# Designing a minibinder against a Spiroplasma phosphoribosyltransferase domain-containing protein

A tryptophan stands out at the binding site on this Spiroplasma phosphoribosyltransferase domain-containing protein, with side chains from two helices of a 74-residue minibinder gathered around it.

Target sequence: MNLTKETNFRMIEQDLLEIPCYFYGYFKSPGLATYPELLWVNDDYNLIKTKDLDDENCLRIANNLFLLGQKFDLFQQFDYFIMMPLKSTSISSLEKIILKLIGIIESNLAIKIKLINDLFLVENYRKFWENRLNLNERKNEISNKIILKPNYQHFFDSKNIIIIDDVVSTGTSIAKIAATLKDSNTNLNVTSIAYGSVYQWEKIYT

Starting binder: MKKKYTKEEVDKKIDELYDELVEEFENSPFGKGDPSDNDIFYDSLGAKILLLVKKYPYNPEFEKAFKKFKKDFL

Computed backbone of the complex, before any changes:
């Protein structure tokens, strides 16, 4: 299977932001039918959600992200990787994958990669589905409970960053993190990478 | 025979889908409810509501409920 903009790219459009998002495969949400012509990453995502991701699978997943970034020339002109925050159950697996990816990039492209994974002070937030939060309520919960550390104000002025996540669905979390960073940093360019994206079933309906 | 569903009956079916999906997610690796897990939850619920629209194509209240859900939650 070839990586293409038709099948491995989406634009996250929220809050007057447009954030490119490149992804390796599709994540089948519970309750949806499979489409055998698509690459599905559900098994790998289950591995990522465990804290026991072994080195072989970690390297395989990192190599797949490297192929994605190479296909779309994402790793040549950026200043920082940003690890997507708020990963209570998968934080160590996602970080391990990103560190492996950095090693691959630095080896193949002879550059040094800067990773930032400590952007925010995080207060406890409500589990959204237990509280039936609508879109605006979910966005407000994030902005009210997730506070950018002061040392990152103006830190990303005129920089290019890549936000890395395991799976993106609505893109609300990425968009809110990007908005928070852009509010405190001028002329910031944001791109995102995810291992998986939820299949956009609305394209079939509408 | 094609039954017409009221808004209230459609809302009840959607509440049943909601509760069913909560049970599924709570018993899965998504059970911690990280923000990305919650995004996946609401996207999945939208897809299930769309399947109701397709199952009941002659009942406009399902499409109305889907459009409202998409606007309010997605």
């Amino acid at each position: 299977m070839n990586l293409t903009k038709e099948t491995n790219f989406r634009m996250i459009e929220q809050d007057l932001l447009e954030i490119p998002c490149y992804f390796y495969g599709y994540f089948k949400s519970p309750g949806l039918a499979t489409y055998p012509e698509l690459l599905w990453v559900n098994d790998d995502y289950n591995l990522i959600k465990t804290k026991d991701l072994d080195d072989e699978n970690c390297l395989r997943i990192a190599n797949n992200l490297f192929l994605l970034g190479q296909k779309f020339d994402l790793f040549q002109q950026f200043d920082y990787f940003i690890m997507m925050p708020l990963k209570s159950t998968s934080i160590s697996s996602l970080e391990k994958i990103i560190l492996k990816l950095i090693g691959i990039i630095e080896s193949n492209l002879a550059i040094k990669i800067k990773l930032i994974n400590d952007l925010f002070l995080v207060e406890n937030y409500r589990k959204f589905w237990e509280n039936r939060l609508n879109l605006n309520e979910r966005k407000n919960e994030i902005s009210n409970k997730i506070i950018l550390k002061p040392n990152y104000q103006h830190f990303f002025d005129s920089k290019n960053i890549i936000i890395i996540d395991d799976v993106v669905s609505t893109g609300t979390s990425i968009a809110k993190i990007a908005a928070t960073l852009k509010d405190s940093n001028t002329n910031l360019n944001v791109t995102s990478i995810a291992y998986g994206s939820v299949y956009q079933w609305e394209k079939i309906y509408t | 025979m094609k039954k017409k569903y009221t808004k209230e009956e459609v809302d009840k079916k959607i509440d049943e889908l909601y509760d069913e999906l909560v049970e599924e997610f709570e018993n899965s690796p998504f059970g911690k409810g990280d923000p990305s897990d919650n995004d996946i939850f609401y996207d999945s619920l939208g897809a299930k509501i769309l399947l109701l629209v397709k199952k009941y194509p002659y009942n406009p209240e399902f499409e109305k409920a889907f459009k409202k859900f998409k606007k309010d939650f997605l």

That tryptophan is the target's Trp129. Each step changes the running best binder, initially the starting design. All structures and shifts in binding described here are computed, not measured.

Step 1. Binder Asp15 forms a salt bridge with target Arg132, Lys32 grazes Ser88 and Lys127, Ala47 meets target Leu32 and Trp201, and Asp72 shares a backbone hydrogen bond with Leu135. Is the design a worse binder after D15Q, K32W, A47V and D72V?

Result: Yes, it is predicted to bind worse. The model cannot place this variant reliably, so contacts offer no explanation.

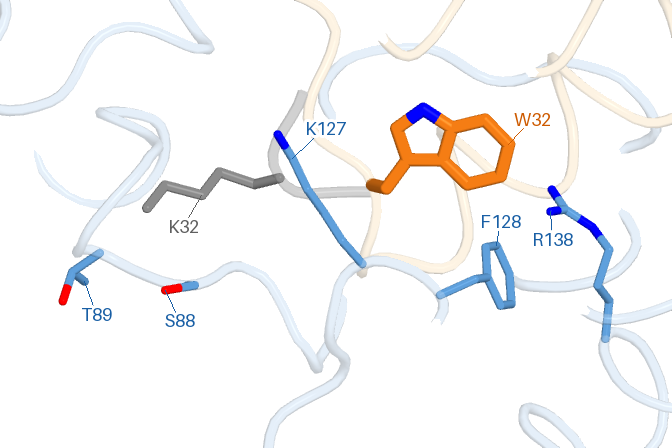
K32W near target Ser88, Lys127 and Phe128, with the old side chain gray, the new one orange and target residues blue. In every panel, a dashed line is a polar contact in that particular model; some don't hold up in repeat predictions, and the text doesn't count them.

Step 2. Binder Asn38 lies against target Phe128 and Trp129, hydrogen-bonding to their backbone, while Phe73 rests on Leu133 and Asn134. Where does the variant with N38S and F73Y land relative to the running best?

Result: Far above it in predicted binding, and both changes carry forward. Ser38 keeps only the Phe128 contact, while Tyr73 preserves the old contacts, including a backbone bond to Arg138. Serine may fit more comfortably, but neither change is tested alone.

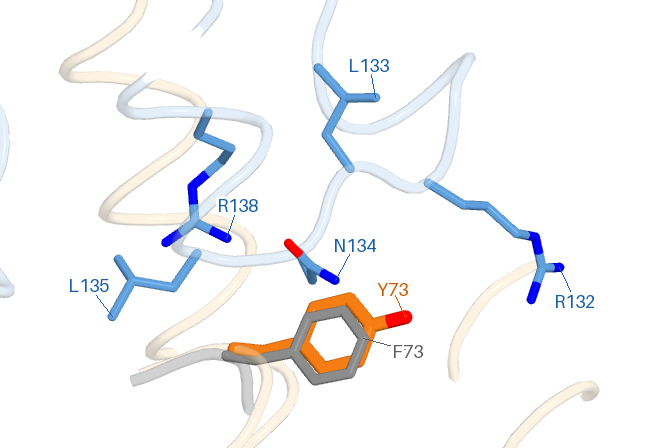
F73Y beside target Leu133, Asn134 and Arg138.

Step 3. Binder Asp11 has no steady partner, Tyr18 contacts target Arg132 and the Trp129 backbone, Pro35 meets Leu86, Tyr125 and Phe128, and Lys54 holds Tyr205. Does the variant with D11N, Y18W, P35L and K54R lose affinity?

Result: No, it gains predicted affinity and becomes the running best. Leu35 gives up Leu86 but reaches Ile142, Ile146 and Ser173. Trp18 keeps its predecessor's partners, Asn11 has none, and Arg54 only brushes Ile204. Filling a largely hydrophobic pocket with leucine may help, though its contribution is not isolated.

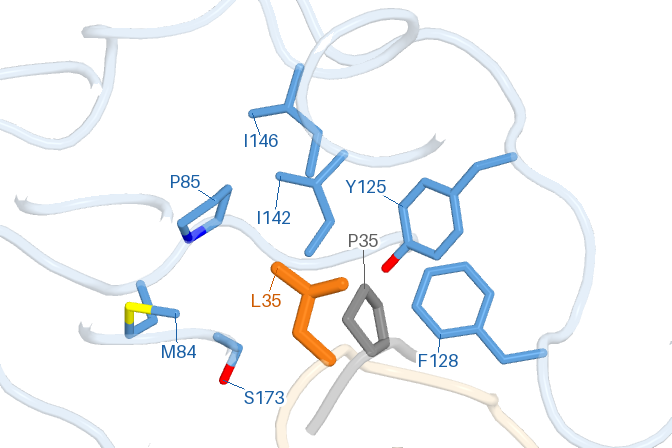
P35L among target Tyr125, Phe128, Ile142 and Ile146.

Step 4. Binder Tyr42, in helix 2, hydrogen-bonds to the backbone of target Phe128 and Leu133 and leans on Phe128 and Arg138. Does Y42W strengthen the binder's hold?

Result: No, predicted binding gets weaker. Tryptophan adds contact with Trp129 and Arg132 but loses the hydrogen bonds, suggesting that extra surface cannot replace the tyrosine hydroxyl.

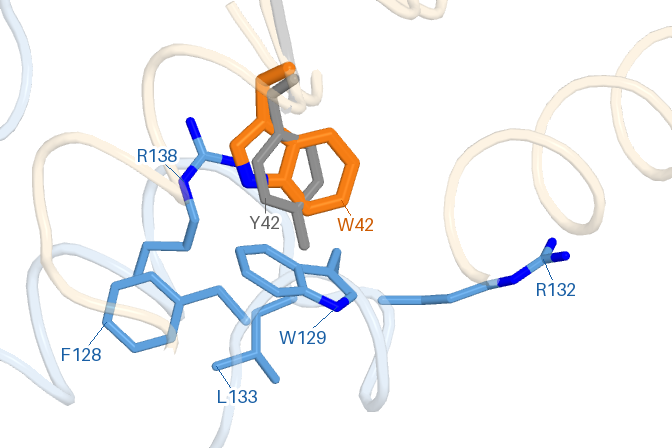
Y42W beside target Phe128, Trp129, Arg132 and Arg138.

Step 5. Next to binder Tyr42, with its bonds to the target backbone, Asp43 sits against target Ser169. Does the variant with Y42F and D43K retain, exceed or fall short of the running best's binding?

Result: It falls far short in the prediction. Phe42 still touches Phe128 and Arg138 but has no hydroxyl to bond with, and Lys43 only skims Tyr205. The missing bonds, the charge reversal or both could be responsible.

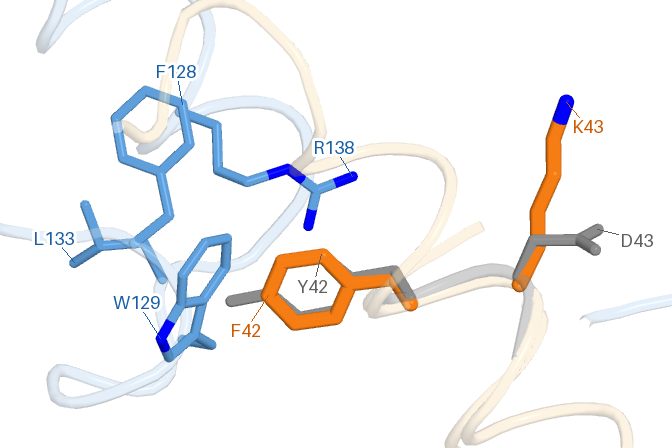
Y42F and D43K, with the old binder superposed on the new pose and target Phe128, Trp129, Leu133 and Arg138 drawn.

Step 6. Binder Asp15 pairs with target Arg132, and Tyr42 bonds to Phe128 and Leu133. Leu21 grazes target Pro30, while Gly33 lies loosely near Lys87, Tyr125, Lys127 and Trp129. Do D15L, L21F, G33S and Y42Q make a stronger binder?

Result: No, a much weaker one is predicted. The salt bridge disappears, and Gln42 keeps Leu133 and Arg138 but loses Phe128. Phe21 remains peripheral. Ser33 gains a backbone bond to Tyr125 and firmer contact with Lys127, apparently too little to compensate.

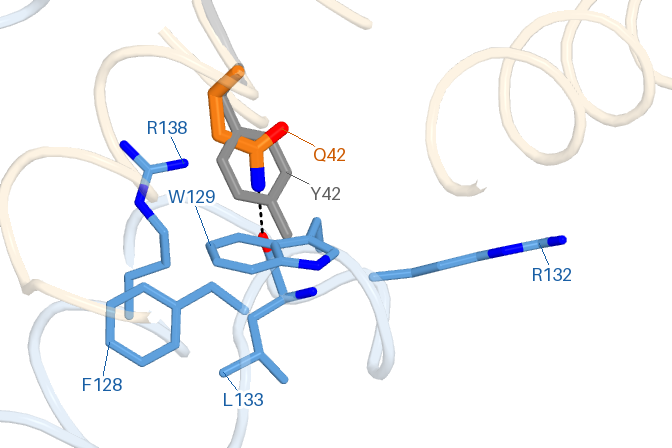
Y42Q near target Phe128, Leu133 and Arg138.

Step 7. Asp34, in the binder's loop, forms a salt bridge with target Lys49, touches Leu86 and bonds to the Lys87 backbone. Is the design a worse binder after D34I?

Result: Yes, modelled binding is worse. Isoleucine retains only Leu86. The likely cost is losing the carboxylate, whose polar interactions a hydrocarbon cannot supply.

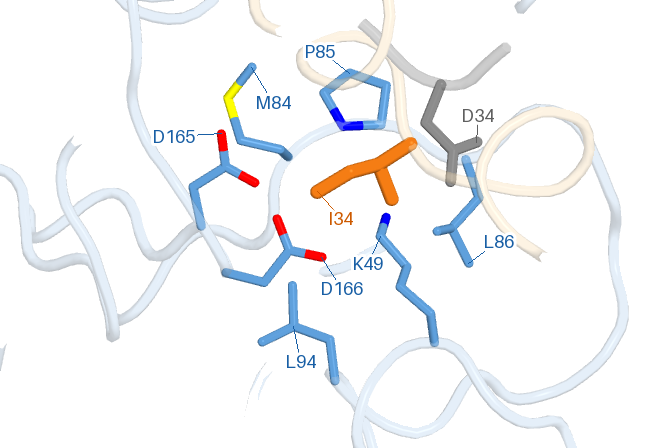
D34I near target Lys49 and Leu86.

Step 8. Binder Phe25 rests on target Trp129, Phe30 on target Phe27 and Tyr45, and Leu35 in the pocket around Ile142. Lys48 brushes target Pro30 and Gly31. Where do F25Y, F30P, L35R and K48A place the design relative to the running best?

Result: Far below it in predicted binding. Tyr25 keeps Trp129, but the new proline loses the aromatic partners and Ala48 has no steady contact. Arg35 meets only Met84 and Ile142. Lost ring packing and a charge in a greasy pocket are both plausible causes.

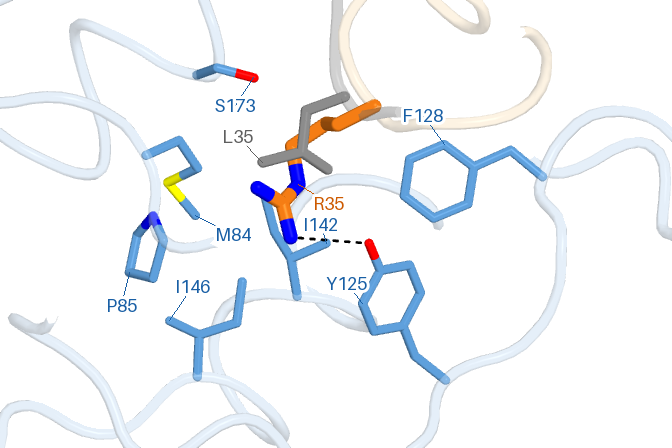
L35R among target Met84, Phe128, Ile142 and Ile146.

Step 9. Binder Ala47, in helix 2, touches target Leu32. Does the A47N variant lose affinity?

Result: No, it gains predicted affinity, and the change is kept. Asn47 touches the same leucine, so local contacts do not explain the gain. Elsewhere, binder Lys32 bonds through its backbone to target Lys87, Asp34 bonds to Ser90, and Leu35 reaches Met84, perhaps reflecting a small shift in seating.

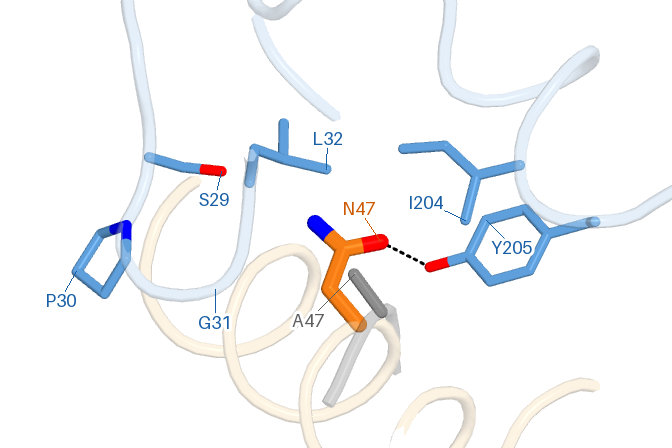
A47N near target Ser29, Pro30 and Leu32.

Step 10. Binder Asp34 now engages target Lys49, Leu86, Lys87 and Ser90. Does D34G strengthen the binder's hold?

Result: No, computed binding weakens. Glycine loses these partners and merely skims Tyr125. Since both a bulky nonpolar replacement and a minimal one fare worse, aspartate's chemistry probably matters more than its size.

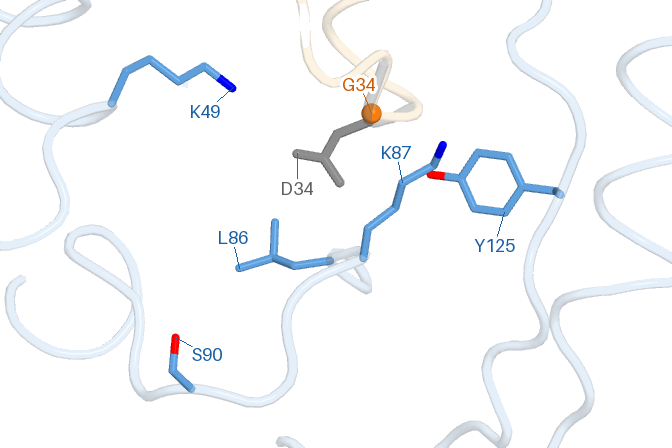
D34G near target Lys49, Lys87, Ser90 and Tyr125.

Step 11. In the binder, Gly31 of the loop makes a backbone bond to target Lys127, and Phe41 of helix 2 lies against Trp129. Does the variant with G31L and F41L retain, exceed or fall short of the running best's binding?

Result: It is predicted to retain it, and the running best stands. Leu31 trades the Lys127 bond for contact with target Tyr45, while Leu41 still meets Trp129. Gains and losses may cancel.

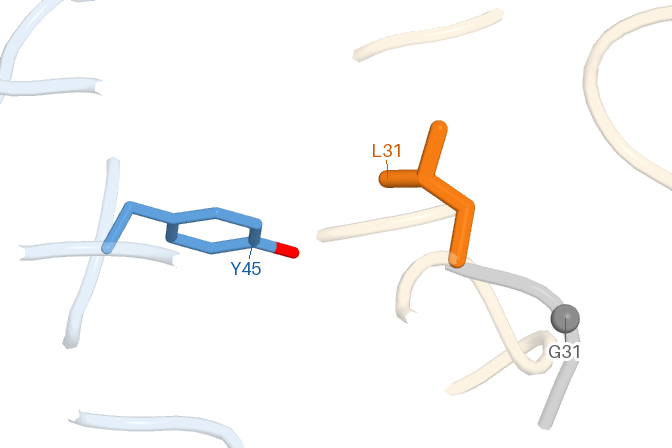
G31L beside target Tyr45.

Step 12. Binder Trp18, in helix 1, leans on target Arg132, and Asp72, in helix 3, pairs backbone to backbone with Leu135. Is the design a worse binder after W18K and D72L?

Result: Yes, it is predicted to bind far worse. Leu72 preserves the backbone bond, whereas Lys18 puts a positive charge beside Arg132. Repulsion in place of packing is a likely cause, although the changes are not separated.

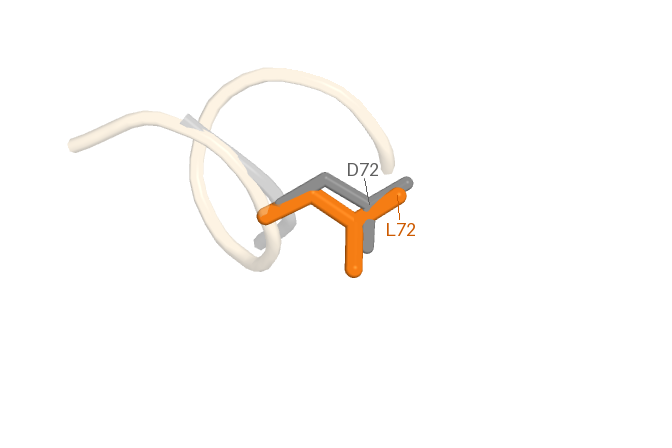
D72L, with no target residue near enough to draw.

Step 13. Binder Asp15 and Asp34 form salt bridges with target Arg132 and Lys49, respectively. Do D15Q and D34V make a stronger binder?

Result: No, predicted binding is far weaker. Gln15 only grazes Arg132, and Val34 keeps just Leu86. Losing both bridges probably hurts, in line with the other replacements of Asp34.

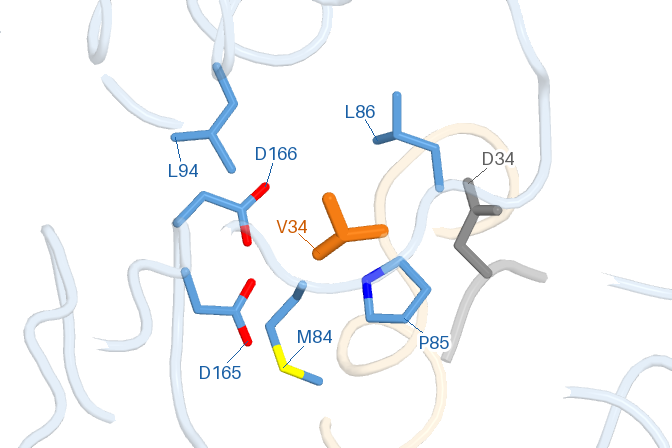
D34V near target Met84, Leu86 and Asp166, with the old binder superposed on the new pose.

Step 14. Binder Leu51, in helix 2, rests on target Gly31. Where does the L51F variant land relative to the running best?

Result: On par in the prediction, and it is not adopted. Phe51 has no steady partner, while binder Asp43 gains target Trp201 and Lys70 pairs with Glu202. The original contact may be dispensable, or offset by these gains.

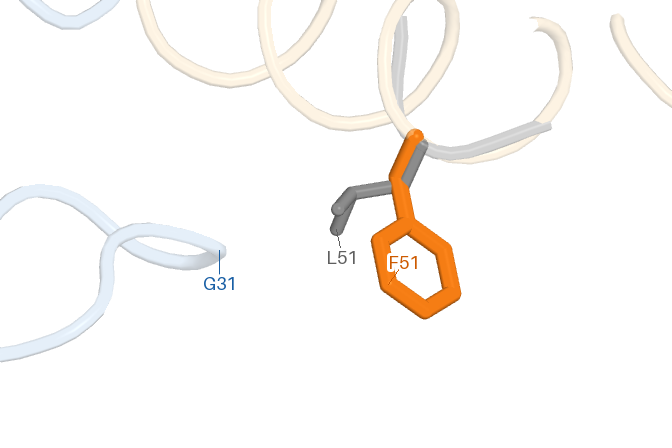
L51F near target Gly31.

Step 15. Neighbouring binder Leu50 touches target Tyr205. Does the L50F variant lose affinity?

Result: No, predicted affinity is preserved, and the running best stays. The ring reaches Trp201 as well as Tyr205, suggesting that this patch accepts a larger hydrophobic group without rewarding it.

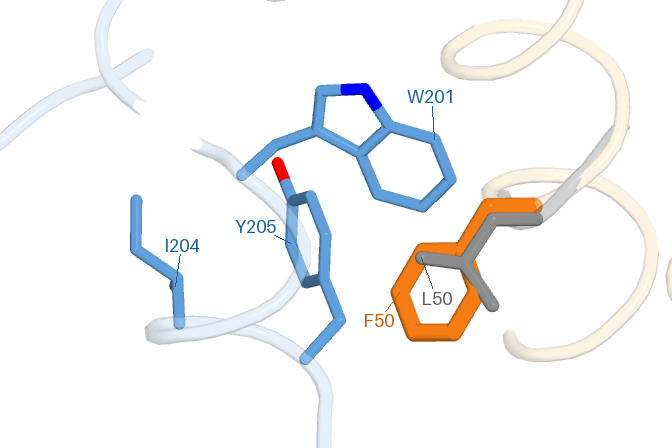
L50F beside target Trp201, Ile204 and Tyr205.

Step 16. Binder Asp39, in helix 2, hydrogen-bonds to both the side chain and backbone of target Ser173, and its own backbone bonds to Ser169. Does D39N strengthen the binder's hold?

Result: No, modelled binding gets much weaker. Asn39 keeps the bonds to Ser169 and the Ser173 side chain but loses the one to the Ser173 backbone. Asparagine is almost the same size, so the site probably favors a charged carboxylate with both oxygens able to accept hydrogen bonds.

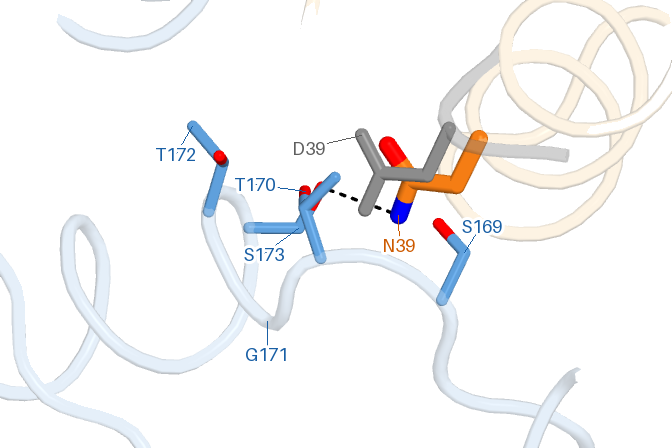
D39N beside target Ser169, Thr172 and Ser173.

The best design overall comes from step 9 and is predicted to bind far better than the start, with a confidently modelled interface. It carries D11N, Y18W, P35L, N38S, A47N, K54R and F73Y.

Final binder: MKKKYTKEEVNKKIDELWDELVEEFENSPFGKGDLSDSDIFYDSLGNKILLLVRKYPYNPEFEKAFKKFKKDYL

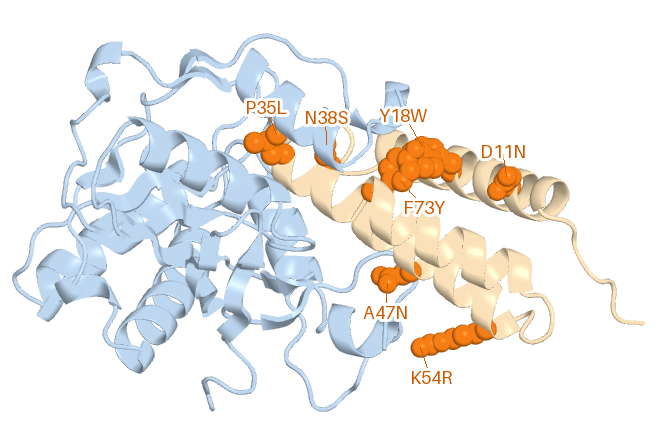
The final complex, with the target pale blue, the binder pale orange and side chains that differ from the start as orange spheres.

The predictions most clearly favor specific polar groups on the binder: Asp39 at target Ser173, Asp34 at target Lys49, Lys87 and Ser90, and Tyr42 at the backbone of Phe128 and Leu133. They also prefer asparagine to alanine at binder position 47, for unclear reasons. Evidence from combined changes supports Leu35 in the hydrophobic pocket, Ser38 together with Tyr73, Phe30 against target Phe27 and Tyr45, and an acidic residue at 15 with an aromatic one at 18 facing target Arg132.

Binder Val22, Phe25 and Phe41 provide nonpolar cover for target Trp129, while larger rings at 50 or 51 bring no predicted gain. The predictions argue against removing the key carboxylates or replacing Tyr42 and, less certainly, against positive charges at binder positions 18, 35 and 43.